The target was an IS3/IS911 family transposase protein from Pseudomonadota.

Target sequence: MNKKVTKFSPEVRERAVRLVREQRSEHPSMWAAVESIAPMIGCTPQTLHEWVKRDQVDHGERDGVTSDERERLKALEREVKELRRANEILKVASAFFAQAELDRRFKS

Starting antibody Fv, numbered sequentially along each chain: VH: QVQLVQSGAEVKKPGASVKVSCKASGYTFTVYDINWVRQAPGQGLEWMGWIIPQDGKTNYAQKVQGRVTMTADTSTSTAYMDLRSLRSDDTAVYYCARTEFIDLETGTILIDVWGQGTTVTVSS VL: DIVMTQTPLSLSVTPGQPASISCKSSQSLLRSNGKTYLYWYLQKPGQPPQLLIYEVSNRFSGVPDRFSGSGSGTDFTLKISRVEAEDVGIYYCMQLFRNPLTFGQGTKVEIK

All structures and binding effects here are model predictions, and experiments might show something different.

## Candidate 1: light 33

Swapping in glutamate in place of light Asn33 gave a weaker predicted binder. Neither the starting design nor this CDR-L1 variant settled into a reliable pose, so no contact could explain the effect of the added charge. The starting design remained the parent.

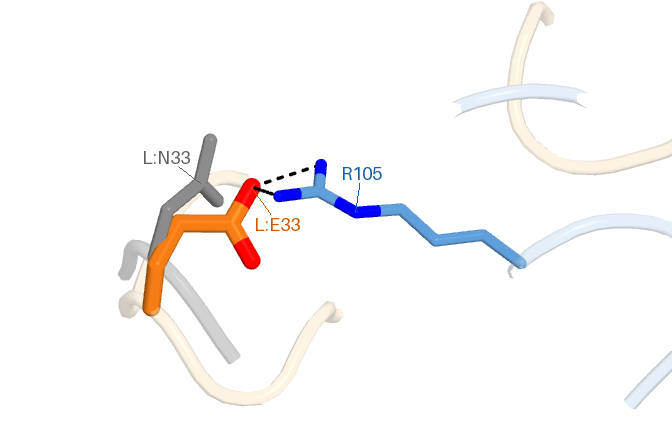
Glutamate in place of light Asn33 near target Arg105, with the old binder laid onto the new pose (old side chain gray, new orange, target residues blue). The close-ups each come from a single predicted structure, whose polar contacts are dashed; the discussion ignores those that don't recur across predictions.

## Candidate 2: light 32

The variant with arginine in place of light Ser32 was predicted to engage the target less strongly than the parent did. A long, positive side chain replaced a small hydroxyl in CDR-L1, but the pose stayed too uncertain to suggest a reason. The edit was dropped.

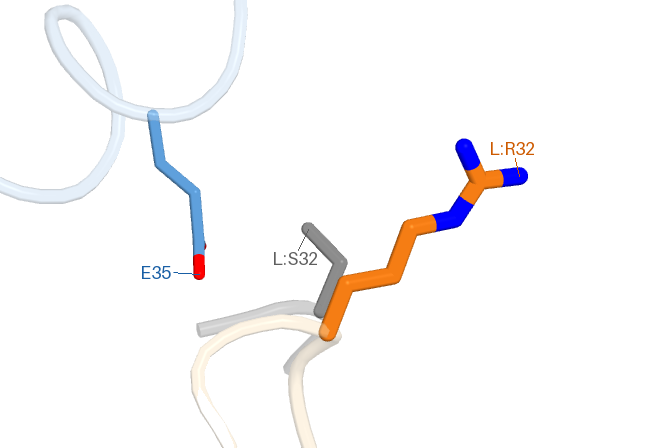
Arginine in place of light Ser32 near target Glu35, with the old binder laid onto the new pose.

## Candidate 3: heavy 103 and 105

With serine in place of heavy Asp103 and leucine in place of heavy Glu105, the binder underperformed the parent in prediction. The pair stripped negative charge from CDR-H3. There was still no dependable pose, and the edits could not be judged separately. Neither was kept.

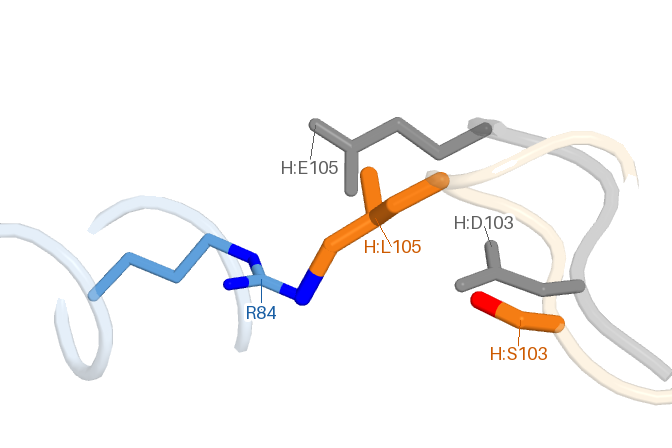
Serine in place of heavy Asp103 and leucine in place of heavy Glu105 near target Arg84, with the old binder laid onto the new pose.

## Candidate 4: heavy 31 and 57

Arginine in place of heavy Val31, plus tryptophan in place of heavy Lys57: a worse binder, by prediction. Bulkier side chains in CDR-H1 and CDR-H2 left the placement unresolved, with no contacts to interpret. The parent stood.

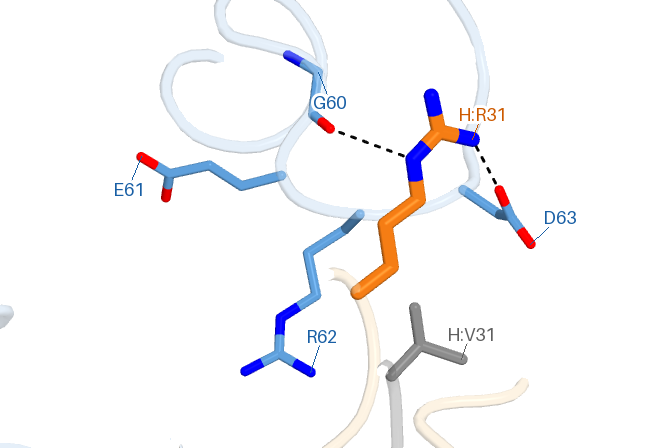
Arginine in place of heavy Val31, with target Gly60, Glu61, Arg62 and Asp63.

## Candidate 5: heavy 101

With glutamate in place of heavy Phe101, the modelled complex seemed more tightly bound. A credible pose appeared for the first time. The CDR-H3 glutamate formed a salt bridge with target Arg24, hydrogen-bonded to the backbone of Met30, and lay against Ser29 and Met30. A carboxylate can pair with arginine and accept a backbone hydrogen bond, while a phenyl ring offers neither interaction, which probably helped fix the pose. This became the parent.

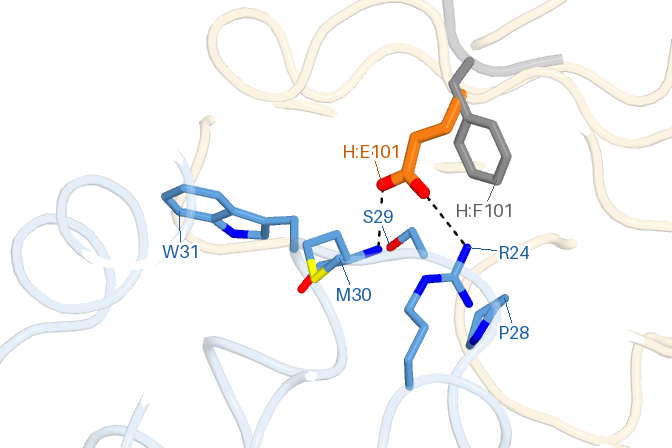
Glutamate in place of heavy Phe101, with target Arg24, Pro28, Ser29, Met30 and Trp31.

## Candidate 6: light 98

Introducing glutamate in place of light Arg98 raised the predicted affinity. Both side chains only grazed target Pro28 from CDR-L3, so local contacts did not explain the gain. Elsewhere, the backbone of heavy Thr58 gained a hydrogen bond to target Ser25, while heavy Asp33 lost its salt bridge with target Arg24. The charge reversal may have acted indirectly, and it was carried forward.

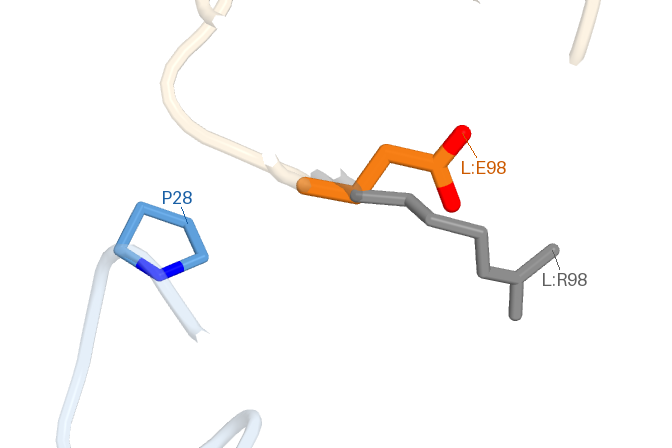
Glutamate in place of light Arg98, with target Pro28.

## Candidate 7: light 37

Swapping in glutamate in place of light Tyr37 left a weaker predicted binder. The CDR-L1 tyrosine had brushed target Ser29 and Trp31, whereas glutamate made no lasting contact. Heavy Asp33 regained its salt bridge with target Arg24, but heavy Glu101 lost both its own bridge to Arg24 and its hydrogen bond to the Met30 backbone. The ring may have helped position neighbouring CDR-H3, and it was retained.

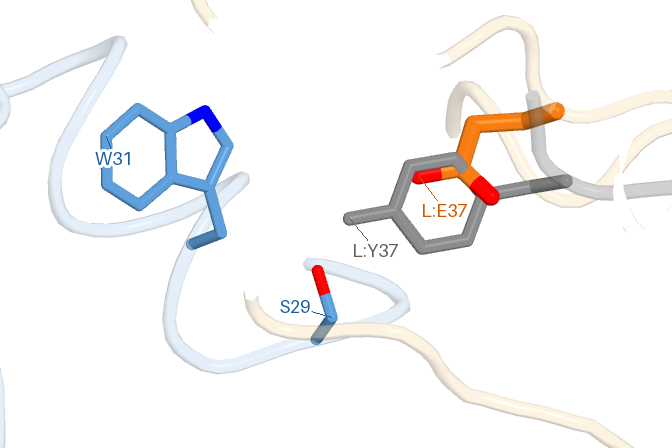
Glutamate in place of light Tyr37, with target Ser29 and Trp31.

## Candidate 8: light 61 and 97

The variant with threonine in place of light Ser61 and tryptophan in place of light Phe97 was predicted to engage the target more strongly than the parent did. Position 61, in CDR-L2, stayed clear of the target. In CDR-L3, tryptophan skimmed target Pro28 and Ala32 as phenylalanine had, and heavy Leu104 lost its packing against target Arg62. These contacts did not account for the gain, and neither edit could be credited alone. Both entered the parent.

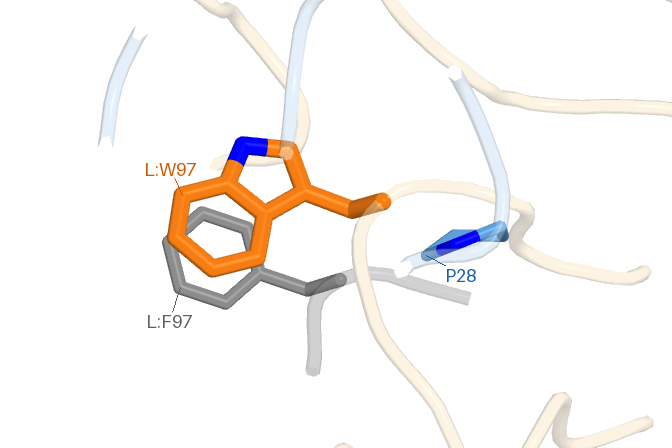
Tryptophan in place of light Phe97, with target Pro28.

## Candidate 9: heavy 58 and light 99

With isoleucine in place of both heavy Thr58 and light Asn99, the binder fell far short of the parent in prediction. In CDR-L3, Asn99 had hydrogen-bonded to the backbone of target Ser25 and Glu26. Isoleucine, lacking an amide, could only pack against Glu26, His27 and Pro28. In CDR-H2, position 58 lost its backbone hydrogen bond to target Ser25, and light Leu101 also came away from target Pro28.

New contacts did not compensate, among them a heavy Asp33 salt bridge with target Arg24 and a heavy Asn59 hydrogen bond to the Ser25 backbone. This stretch of target backbone probably needed well-placed polar partners, though the loss could not be divided between the edits. Both were discarded.

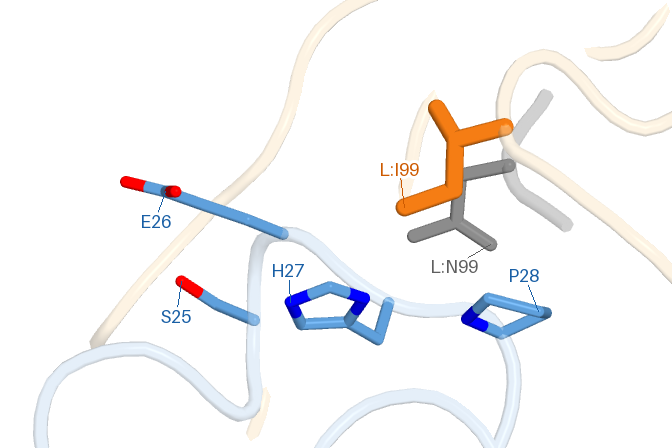
Isoleucine in place of light Asn99, with target Ser25, Glu26, His27 and Pro28.

## Candidate 10: heavy 27 and 104

Phenylalanine in place of both heavy Tyr27 and heavy Leu104: a better binder, by prediction. Position 27, in CDR-H1, had no stable target contact before or after. In CDR-H3, Leu104 had rested on target Lys53 and Val57, with a backbone hydrogen bond to Lys53. Phe104 instead nestled among target Met30, His49, Val52, Lys53 and Arg62, its backbone bonding to His49.

Heavy Glu105 gained packing against target Lys53, and light Asn99 against target Glu26. Heavy Glu101 lost its packing on target Ser29 and Met30 and its hydrogen bond to the latter. The broad ring plausibly fitted this patch better than leucine, although that edit was never tested alone. The pair was carried forward.

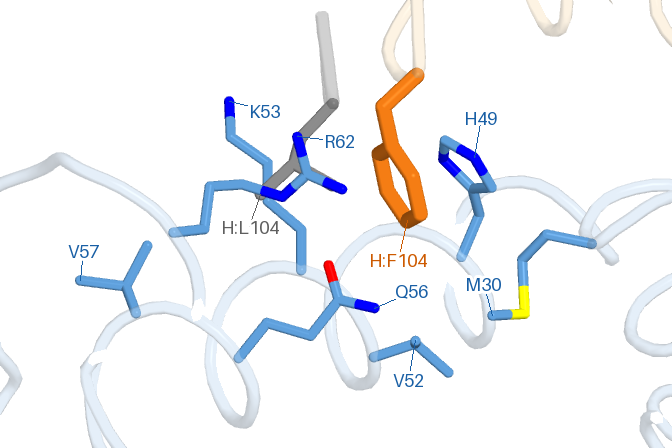
Phenylalanine in place of heavy Leu104, with target Met30, His49, Val52, Lys53, Gln56, Val57 and Arg62.

## Candidate 11: light 33

With arginine in place of light Asn33, the modelled complex seemed more loosely bound. Both residues lay against target Trp31, and heavy Lys57 gained packing on target Glu22, so the contacts gave no clear cause. Since glutamate had also fared worse here, a long, charged side chain may have been unsuitable. Asparagine stayed.

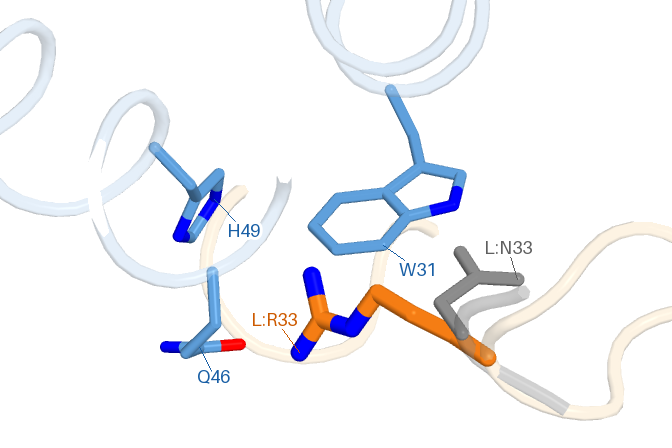
Arginine in place of light Asn33, with target Trp31, Gln46 and His49.

## Candidate 12: heavy 104 and light 33

Introducing histidine in place of heavy Phe104 and serine in place of light Asn33 lowered the predicted affinity. Serine still touched target Trp31. Histidine packed against and hydrogen-bonded to target Arg62, but gave up Met30, His49, Val52 and Lys53, and heavy Glu105 lost its packing on Lys53. The smaller, more polar ring probably suited the patch poorly, though serine may have contributed. Neither edit was kept.

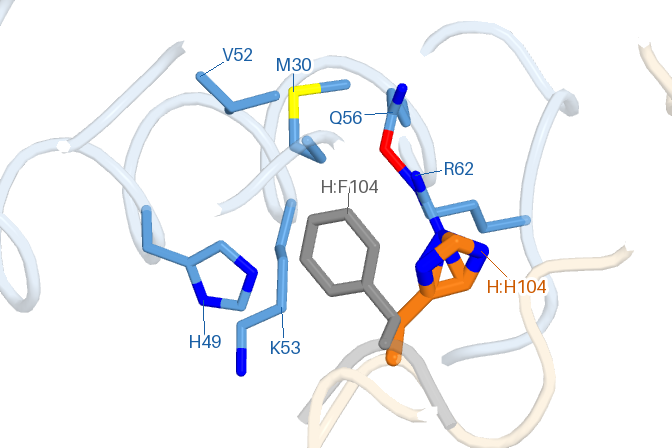
Histidine in place of heavy Phe104, with target Met30, His49, Val52, Lys53, Gln56 and Arg62.

## Candidate 13: heavy 57 and 101

Swapping in isoleucine in place of heavy Lys57 and lysine in place of heavy Glu101 gave a far weaker predicted binder. In the parent, Lys57 had lightly touched target Arg21, Glu22 and Ser25, and Glu101 only grazed Arg24 and Met30. The variant had no reliable pose. Repulsion between the new lysine and target Arg24 was a plausible cause, but the isoleucine could not be excluded. The parent stood.

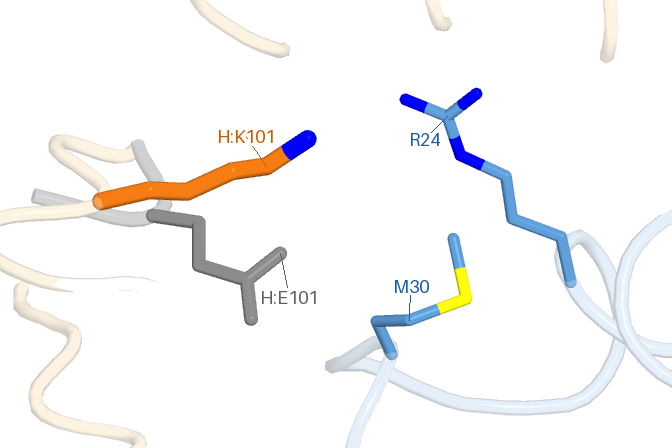
Lysine in place of heavy Glu101, with target Arg24 and Met30.

## Candidate 14: light 31

The variant with aspartate in place of light Arg31 was predicted to engage the target far less strongly than the parent did. The CDR-L1 arginine had formed a salt bridge with target Glu35 and packed against Trp31, Ala32 and Glu35. With aspartate, the pose became uncertain, probably because a short acid lost that reach and faced a like charge. Arginine was retained.

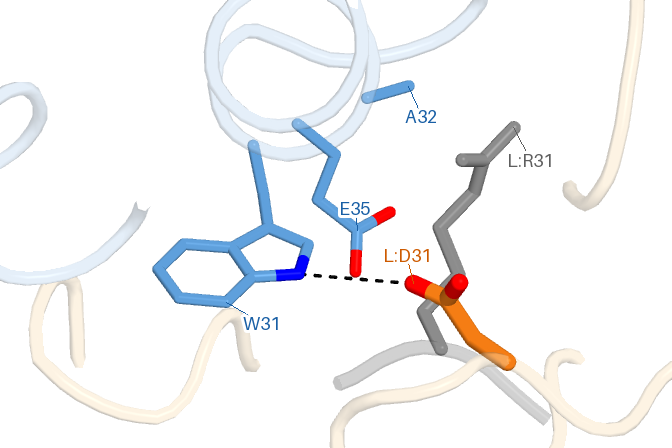
Aspartate in place of light Arg31, with target Trp31, Ala32 and Glu35.

## Candidate 15: heavy 106 and 107

With phenylalanine in place of heavy Thr106 and proline in place of heavy Gly107, the binder underperformed the parent in prediction. Neither original CDR-H3 residue had held a target contact. Phenylalanine found none, proline just reached target His49, and heavy Glu101 recovered its hydrogen bond to the target Met30 backbone. The contacts did not explain the loss, though proline may have restricted the loop. Both edits were dropped.

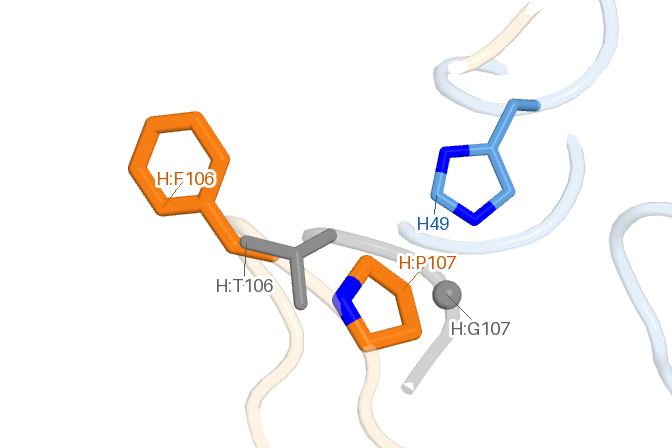
Phenylalanine in place of heavy Thr106 and proline in place of heavy Gly107, with target His49.

## The final design

Candidate 10 was the best overall, predicted to bind far better than the start, with moderate confidence in its interface. It carried heavy Phe27, Glu101 and Phe104, and light Thr61, Trp97 and Glu98.

Final sequence: VH: QVQLVQSGAEVKKPGASVKVSCKASGFTFTVYDINWVRQAPGQGLEWMGWIIPQDGKTNYAQKVQGRVTMTADTSTSTAYMDLRSLRSDDTAVYYCARTEEIDFETGTILIDVWGQGTTVTVSS VL: DIVMTQTPLSLSVTPGQPASISCKSSQSLLRSNGKTYLYWYLQKPGQPPQLLIYEVSNRFTGVPDRFSGSGSGTDFTLKISRVEAEDVGIYYCMQLWENPLTFGQGTKVEIK

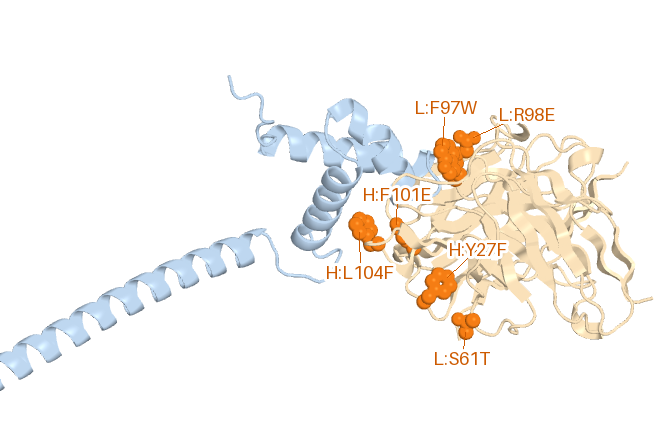
The final complex, with the target pale blue, the binder pale orange and side chains that differ from the start as orange spheres.

## What the predictions favored

Along target Arg24 to Pro28, the predictions favored hydrogen-bonding partners backed by nonpolar packing. Light Asn99 and heavy Trp50 bonded to the target backbone, and the backbone of heavy Thr58 to Ser25. Heavy Ile52, heavy Asn59 and light Leu101 added packing, with heavy Ile109 against neighbouring target Ser29. Near target Arg24, an acid was favored at heavy 101, although its final contacts were slight.

At target Trp31 and Glu35, they favored a long, positive side chain at light 31, with small, neutral polar residues at light 32 and 33. Around target Met30, His49 and Val52, the best design placed a hydrophobic aromatic ring at heavy 104, beside heavy Glu105, which paired with target Lys53 despite lying close to Glu50.

The predictions argued most strongly against an acid at light 31, isoleucines together at heavy 58 and light 99, and lysine at heavy 101 combined with isoleucine at heavy 57. They also disfavored glutamate or arginine at light 33, and trading the light Tyr37 ring for an acid.